The target was Protein takeout, from Neoptera.

Target sequence, possibly a single domain: MIGNYSIQGRIMMLPIAGKGICSGNYSDIDAVAVMQGEKIQKNGMTYFNVKDFLVDFSIGHATIHLTNLFDGDQQLGDSMNEFLNDNWKSLAEEIKPVLEKTIGDMFKKFSNKIYHKYPLNELLPP

Starting antibody Fv, with heavy (HC) and light (LC) chains each numbered sequentially: VH: QVQLQESGAELVRPGASVKLSCKASGYTTTNAFFNWVKQRPGQGLEWIGNIFLLDLEINYNQKFKDKATLTVDKSSNTAYIQLSSPTSEDSAVYYCTRIQPPLIYWGQGTTLTVSA VL: DIQLTQSPALMSASPGEKVTMTCSASSSVVILYWYQQKPRSSPKPWIYLASKLDSGVPARFSGSGSGTSYSLTISSMEAEDAATYYCQQLSSDTSTFGGGTKLELK

This is the structural model for those sequences.
Amino acid sequence: MIGNYSIQGRIMMLPIAGKGICSGNYSDIDAVAVMQGEKIQKNGMTYFNVKDFLVDFSIGHATIHLTNLFDGDQQLGDSMNEFLNDNWKSLAEEIKPVLEKTIGDMFKKFSNKIYHKYPLNELLPP
Amino acid sequence: QVQLQESGAELVRPGASVKLSCKASGYTTTNAFFNWVKQRPGQGLEWIGNIFLLDLEINYNQKFKDKATLTVDKSSNTAYIQLSSPTSEDSAVYYCTRIQPPLIYWGQGTTLTVSA
Amino acid sequence: DIQLTQSPALMSASPGEKVTMTCSASSSVVILYWYQQKPRSSPKPWIYLASKLDSGVPARFSGSGSGTSYSLTISSMEAEDAATYYCQQLSSDTSTFGGGTKLELK
């Protein structure tokens, strides 16, 4: 996977900044999703409403390489890339809850766009 | 390279508020932290707190929350620490540090003496 | 707050001896730095990101560890290595230092 990147922020107390090319691989992704729903009444018809869409995922392996970190300082950039790859699991745990919440909310919104459009007896006849 | 220049040594009476400064120069960015560190004679290092320059968020060591006030003047790239109601326990060297990743830069230290 | 405990508090080594000192954390740490301080001098950055030597640091120094256990090793003690060494964690919103290890020349 290759793309453009631009980062300006921090991980814990470590500021990180750069703009360049991001490349990387990730594998062994495990994800579990739980849709919690309820029946609602709308204009005399029964509809399904997704109450929560809970996501829990893990990544088995990841590698990443960011070019042009720290205004292109090769030694500092190499050190940071090595640090990111050596510690990616711990660093990813810092952002995991936000990502899971965001993904879950997107699927909840999308699912409800469908479920609120069609009555339950049309979606689940028998 | 970043250089940190701290204000000069201070001798104060107990209770007289004091404000120490730290000016950063050289190649600086706003994606950085200013930190303050205390060291009493013959003692170890104590982290006081920091300011992240990008969003101006301030974090304090709880031990110093009622003692120290951290501010920054971004236009002059200068960080400040103000110590309220100094006592002899506040006599120490105060270091300014800057995290400009992944490296940490240290000032020369400012000696504060609170007369008994 | 993450408490860092350095061991031993005081140690001696003869020239040529291997020296190992530890920094133990009360909870998991990812970002850890080491400093060298000599009397009447400011601390000098020594090892960054747990294992990377700062500029000018002799190759006989190394840093290792992860999680709650980190160490600094000198492969062969030199007289100039006598100093106090501190670890610092940058993983929580509130940073902390260890209490220091004073290394003396025997």
């Amino acid at each position: 996977m290759i793309g453009n990147y631009s980062i300006q922020g921090r991980i814990m107390m470590l500021p990180i900044a750069g703009k360049g090319i991001c490349s990387g691989n990730y594998s062994d992704i495990d994800a579990v999703a739980v849709m919690q729903g309820e029946k609602i009444q709308k204009n005399g018809m029964t509809y399904f409403n997704v109450k929560d869409f809970l996501v829990d995922f893990s990544i088995g392996h990841a590698t990443i390489h960011l070019t042009n970190l720290f205004d292109g300082d090769q030694q500092l950039g190499d050190s940071m890339n090595e640090f990111l790859n050596d510690n990616w699991k711990s660093l990813a745990e810092e952002i995991k809850p936000v990502l899971e919440k965001t993904i879950g909310d997107m699927f909840k919104k999308f699912s409800n766009k469908i479920y609120h459009k069609y009555p339950l007896n049309e979606l689940l006849p028998p | 390279q970043v250089q940190l220049q701290e204000s000069g040594a201070e001798l104060v009476r107990p209770g007289a508020s004091v404000k120490l400064s730290c000016k950063a120069s050289g190649y600086t960015t706003t994606n950085a932290f200013f930190n303050w560190v205390k060291q009493r004679p013959g003692q170890g290092l104590e982290w006081i707190g920091n300011i992240f320059l990008l969003d101006l968020e301030i974090n304090y060591n709880q031990k110093f929350k009622d003692k120290a006030t951290l501010t920054v003047d971004k236009s002059s790239n200068t960080a400040y620490i103000q110590l309220s109601s100094p006592t002899s326990e506040d006599s120490a060297v105060y270091y300014c540090t800057r995290i400009q990743p992944p490296l940490i830069y240290w000032g020369q230290g400012t000696t504060l003496t609170v007369s008994a | 707050d993450i408490q860092l405990t350095q061991s031993p508090a005081l140690m001696s080594a003869s020239p040529g001896e291997k020296v190992t000192m530890t920094c133990s954390a009360s909870s998991s740490v990812v970002i850890l730095y080491w400093y060298q301080q000599k009397p009447r001098s400011s601390p000098k950055p020594w090892i960054y990101l747990a294992s990377k030597l700062d500029s000018g640091v002799p190759a006989r120094f190394s840093g290792s560890g992860s999680g709650t256990s980190y160490s600094l090793t000198i492969s062969s003690m030199e007289a100039e290595d006598a100093a106090t060494y501190y670890c610092q964690q940058l993983s929580s919103d509130t940073s902390t230092f260890g209490g220091g290890t004073k290394l003396e020349l025997k």

All structures and binding changes here came from computational prediction, and none was measured.

## Variant 1: LC V30I

LC V30I left predicted binding about the same as in the starting design, which remained the incumbent. Val30, in CDR-L1, lay against the target's Met12 and its helical residues Phe83, Asn87 and Leu91. Isoleucine kept these contacts and also reached target Ser90. This largely hydrophobic patch seemed to accept either branched side chain, with little reward for the extra carbon.

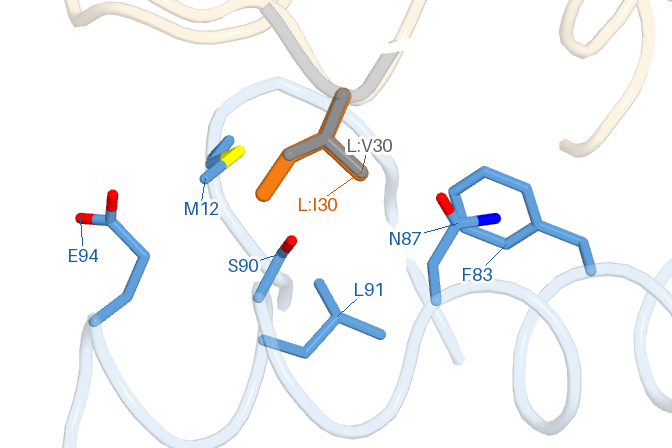
LC V30I near target Met12, Phe83, Asn87, Ser90 and Leu91, with the old side chain in gray, the new one in orange and target residues in blue. Only one of the repeated predictions is pictured each time, with dashes for its possible hydrogen bonds; the text follows the consensus of the predictions, so the two can differ.

## Variant 2: HC Y27V / LC L90I

The pair HC Y27V / LC L90I weakened predicted binding and was dropped. HC Tyr27, in CDR-H1, had hydrogen-bonded to target Asp71. LC Leu90, in CDR-L3, had rested against target Met13 and shared a backbone-to-backbone hydrogen bond with it. The variant could not be placed reliably on the target, so its contacts were unknown. Valine lacks tyrosine's hydroxyl, and isoleucine branches closer to the backbone than leucine, but neither mutation could be singled out.

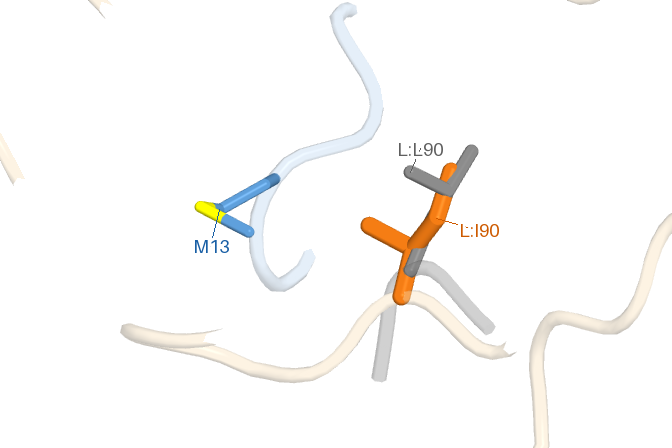
LC L90I beside target Met13.

## Variant 3: HC F52E / LC L49V

With HC F52E / LC L49V, predicted binding was much weaker, and the incumbent stayed. HC Phe52, in CDR-H2, had lain against target Arg10 and Pro15, while LC Leu49, in CDR-L2, had met target Phe83. No trustworthy binding mode emerged for the variant. Glutamate might seem a natural partner for Arg10, but it removed a broad aromatic surface just as valine shortened the side chain facing Phe83. Either loss, or both, may have mattered.

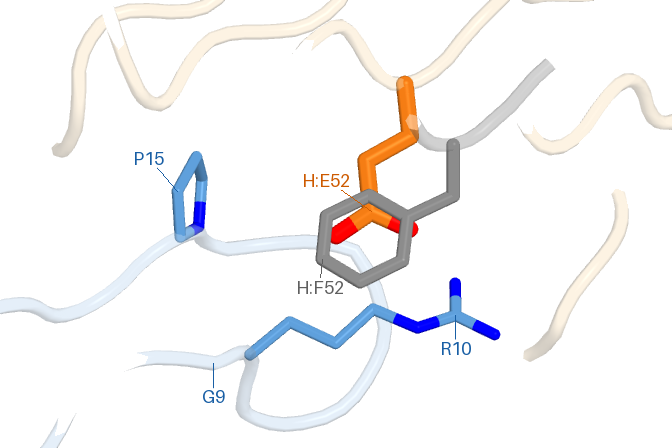
HC F52E near target Gly9, Arg10 and Pro15.

## Variant 4: LC K52S

LC K52S made no clear difference to predicted binding and was not kept. Lys52, in CDR-L2, had run alongside the target's helical Ser79 and Glu82, forming a salt bridge with the latter. The short serine only grazed Ser79, while LC Leu49 gained contact with target Met80. The salt bridge appeared dispensable, perhaps because the new hydrophobic contact offset its loss.

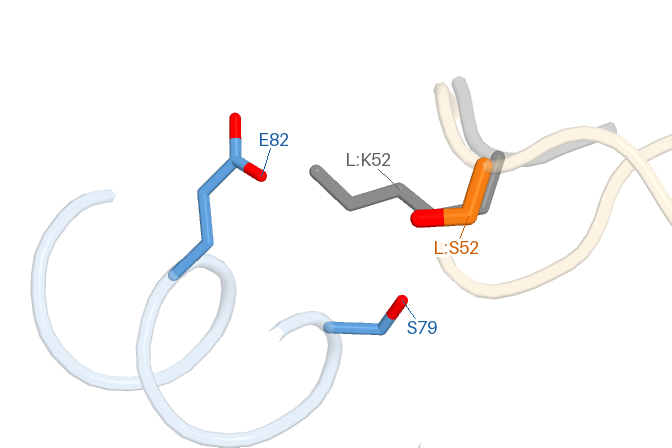
LC K52S beside target Ser79 and Glu82.

## Variant 5: HC F33L / LC V30I

Predicted binding held steady with HC F33L / LC V30I, so neither mutation was carried forward. HC Phe33, in CDR-H1, had covered target Arg10, Met13 and Pro15. Leucine retained Met13 and Pro15 but lost Arg10, and HC Trp47 gained contact with Met13. LC Ile30 again added target Ser90. Since V30I had been neutral alone, HC position 33 appeared to tolerate an aliphatic side chain in place of the ring.

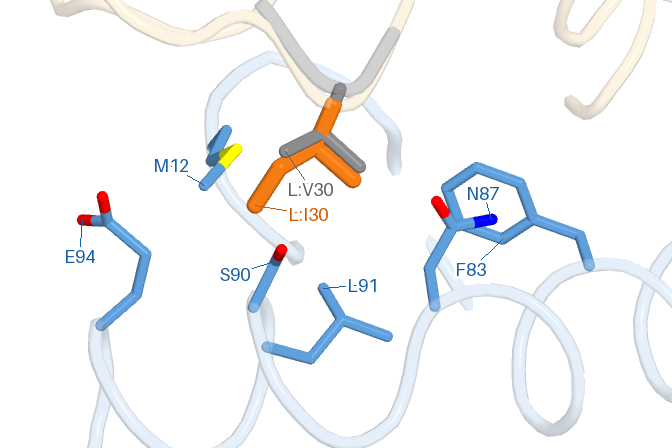
LC V30I among target Met12, Phe83, Asn87, Ser90 and Leu91.

## Variant 6: LC L90M

LC L90M gave essentially unchanged predicted binding, and the incumbent stood. Like leucine, methionine nestled against target Met13 and preserved the backbone hydrogen bond to it. That bond needs no particular side chain, and a flexible hydrophobe of similar size apparently served equally well for packing.

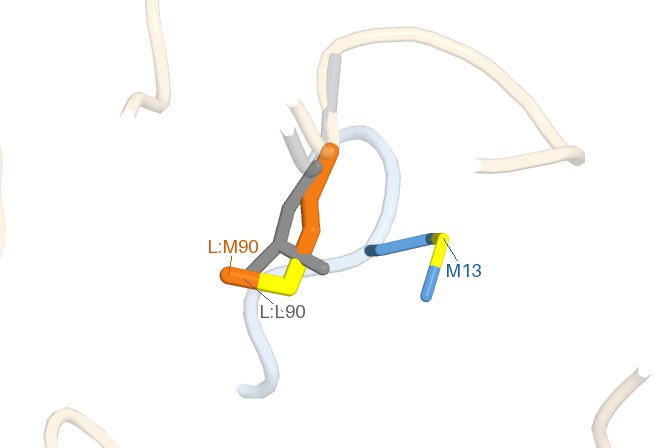
LC L90M next to target Met13.

## Variant 7: HC F52Y / LC S51K

HC F52Y / LC S51K strengthened predicted binding and became the incumbent. HC Tyr52 kept phenylalanine's contact with target Arg10, gave up Pro15 and formed a hydrogen bond to the backbone of target Gly9. HC Asn31 also gained a hydrogen bond to target Gln8. In CDR-L2, LC Ser51 had made no lasting contact, whereas lysine lay along target Glu82 and formed salt bridges with both Glu82 and Asp86.

Each mutation made chemical sense. Tyrosine added a hydroxyl while keeping the ring, and lysine brought a long, positively charged side chain to acidic residues one helical turn apart. Because they arrived together, the gain could not be divided between them.

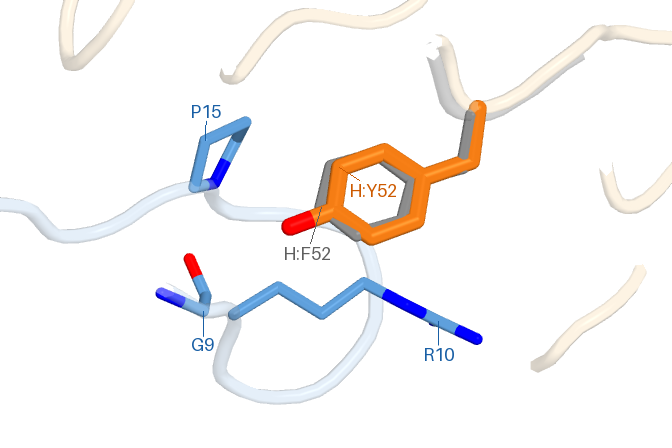
HC F52Y with target Gly9, Arg10 and Pro15.

## Variant 8: LC S91R

Predicted binding was weaker with LC S91R than with the new incumbent, and the mutation was discarded. Ser91, in CDR-L3, had only brushed target Met12. Arginine came marginally within reach of target Met12, Met13 and Glu94 but formed no salt bridge. A bulky, charged group may have been a poor fit beside the methionines, though such faint contacts did not settle the cause.

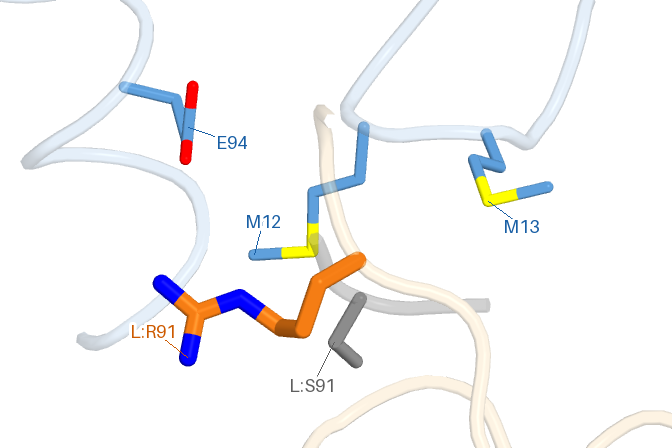
LC S91R near target Met12, Met13 and Glu94.

## Variant 9: LC K52N / S95A

LC K52N / S95A had little effect on predicted binding and was set aside. Asn52 exchanged lysine's salt bridge to target Glu82 for a hydrogen bond to target Ser79. In CDR-L3, Ala95 barely reached target Met13, which serine had contacted. LC Leu90 also lost its packing against Met13, while HC Pro101 gained target Leu14. As in variant 4, the charge at LC position 52 seemed optional.

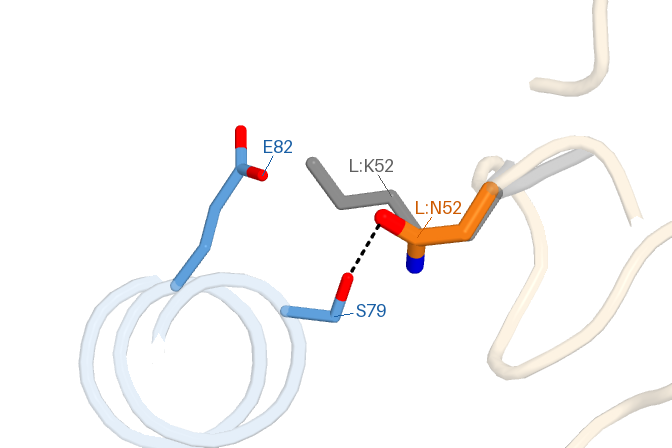
LC K52N beside target Ser79 and Glu82.

## Variant 10: HC L56D

HC L56D neither strengthened nor weakened predicted binding appreciably, leaving the incumbent in place. This CDR-H2 position had no persistent contact with the target as leucine or as aspartate, which probably explained why so large a chemical change mattered so little.

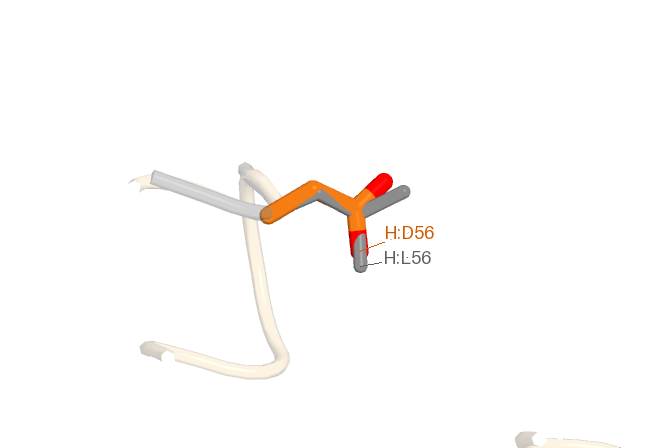
HC L56D, with no target residue close enough to be drawn.

## Variant 11: LC S95Y

LC S95Y led to weaker predicted binding and was not adopted. Tyrosine contacted target Met13 just as serine had, so the contacts did not explain the loss. With alanine tolerated in variant 9, one possibility was that this part of CDR-L3 had room only for a small side chain.

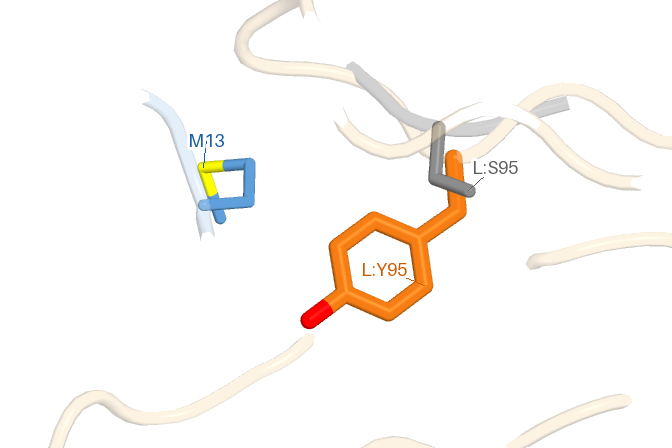
LC S95Y beside target Met13.

## Variant 12: LC S91W / S95Y

The combination LC S91W / S95Y also weakened predicted binding, and the incumbent was retained. Unlike serine, Trp91 made substantial contact with target Met12, Leu91 and Glu94. Tyr95 again met target Met13, and HC Ile99 gained contact with that residue too. However, LC Val30 and Ile31 both lost their hold on Met12, suggesting that tryptophan displaced existing packing. S95Y had been unfavorable alone, so tryptophan's own effect was uncertain, but it did not rescue the variant.

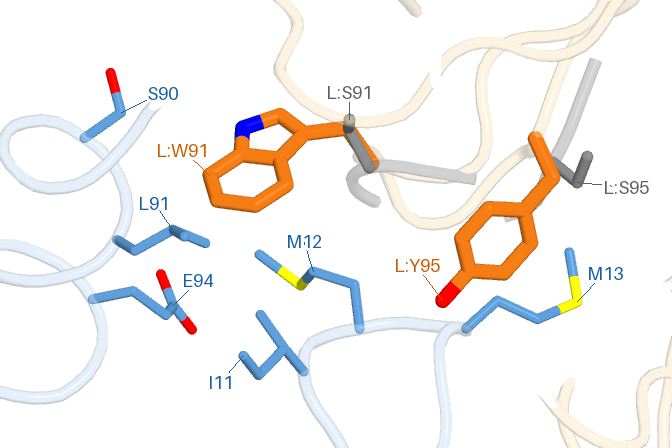
LC S91W / S95Y near target Met12, Met13, Leu91 and Glu94.

## Variant 13: HC Y27F / N35E

For HC Y27F / N35E, predicted binding was comparable to the incumbent's, and the pair was not kept. Without a hydroxyl, Phe27 lost the hydrogen bond to target Asp71 and made no stable contact. Glu35, also in CDR-H1, skimmed target Met13 as asparagine had. HC Tyr52 picked up target Pro15, while HC Ile99 lost it and HC Asn31 lost its packing against target Gln8. The Asp71 bond thus seemed nonessential, and its loss alone was unlikely to explain variant 2.

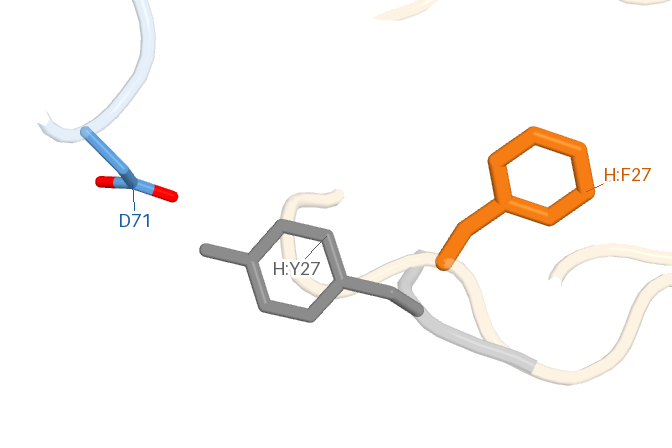
HC Y27F near target Asp71.

## Variant 14: HC P102L

HC P102L produced stronger predicted binding and took over as the incumbent. Pro102, in CDR-H3, had touched target Phe70 and Leu76. Leucine kept both and extended to target Leu14, Ser79 and Met80. The longer side chain probably filled this mostly hydrophobic space between loops and helix better than proline's compact ring.

Elsewhere, HC Asn31 gained contact with target Pro15, LC Tyr33 with Leu14 and LC Leu49 with Ser79. The hydrogen bond from HC Tyr27 to target Asp71 disappeared, again suggesting that it was expendable.

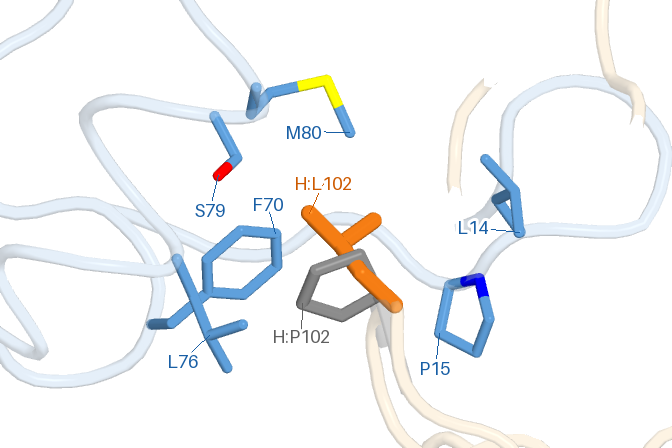
HC P102L among target Leu14, Phe70, Leu76, Ser79 and Met80.

## Variant 15: HC I99L / LC D93Y

HC I99L / LC D93Y left predicted binding roughly level and was not carried forward. In the incumbent, HC Ile99 of CDR-H3 had only light contact with target Met13, Leu14 and Pro15, whereas leucine settled against Pro15. LC Asp93, in CDR-L3, had not engaged the target, and tyrosine merely grazed Met13. Contact with target Leu14 passed from LC Tyr33 to LC Leu49. These small rearrangements seemed to add little overall.

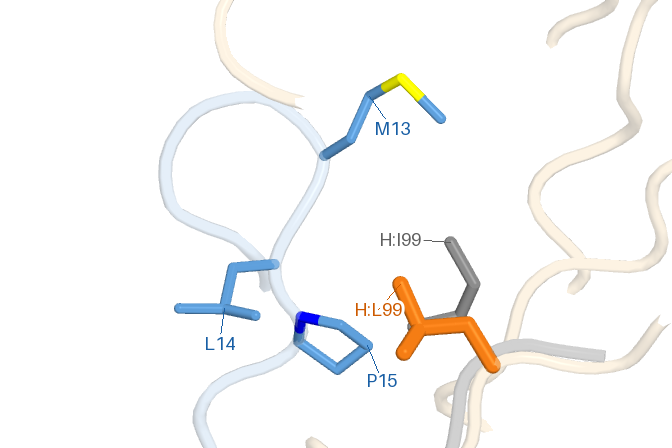
HC I99L near target Met13, Leu14 and Pro15.

## What the predictions favored

The best design was variant 14, carrying HC F52Y / P102L and LC S51K. Its predicted binding was much stronger than the starting design's, and its interface was modelled with moderate confidence.

Final sequence: VH: QVQLQESGAELVRPGASVKLSCKASGYTTTNAFFNWVKQRPGQGLEWIGNIYLLDLEINYNQKFKDKATLTVDKSSNTAYIQLSSPTSEDSAVYYCTRIQPLLIYWGQGTTLTVSA VL: DIQLTQSPALMSASPGEKVTMTCSASSSVVILYWYQQKPRSSPKPWIYLAKKLDSGVPARFSGSGSGTSYSLTISSMEAEDAATYYCQQLSSDTSTFGGGTKLELK

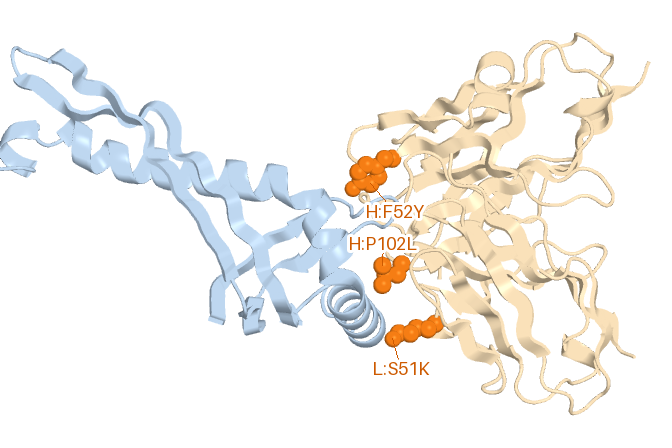
The final complex, with the target in pale blue, the binder in pale orange and side chains that differ from the start as orange spheres.

The predictions favored hydrophobic coverage of the target's loops and neighboring helix. The clearest case was leucine at HC 102, facing target Leu14, Phe70, Leu76 and Met80 and flanked by HC Pro101 and Leu103. LC Val30, Ile31 and Leu49 covered target Phe83, with the first two also meeting Met12. Target Met13 was held by HC Phe33 and LC Leu90, the latter adding a backbone hydrogen bond. Similar hydrophobes were tolerated at HC 33, LC 30 and LC 90.

Polar partners completed the modelled interface. HC Asn31 hydrogen-bonded to target Gln8 and the backbone of Gly9 and Ile16, HC Glu57 paired with target Arg10, and LC Tyr48 hydrogen-bonded to target Ser79. Tyrosine at HC 52, beside target Gly9 and Arg10, was favored jointly with lysine at LC 51, facing target Glu82 and Asp86. The LC Lys52 salt bridge and the HC Tyr27 hydrogen bond appeared optional.

The predictions disfavored the pairs HC Y27V / LC L90I and, especially, HC F52E / LC L49V. They also argued against bulky side chains at LC 91 and 95, where small residues suited the approach to target Met12 and Met13.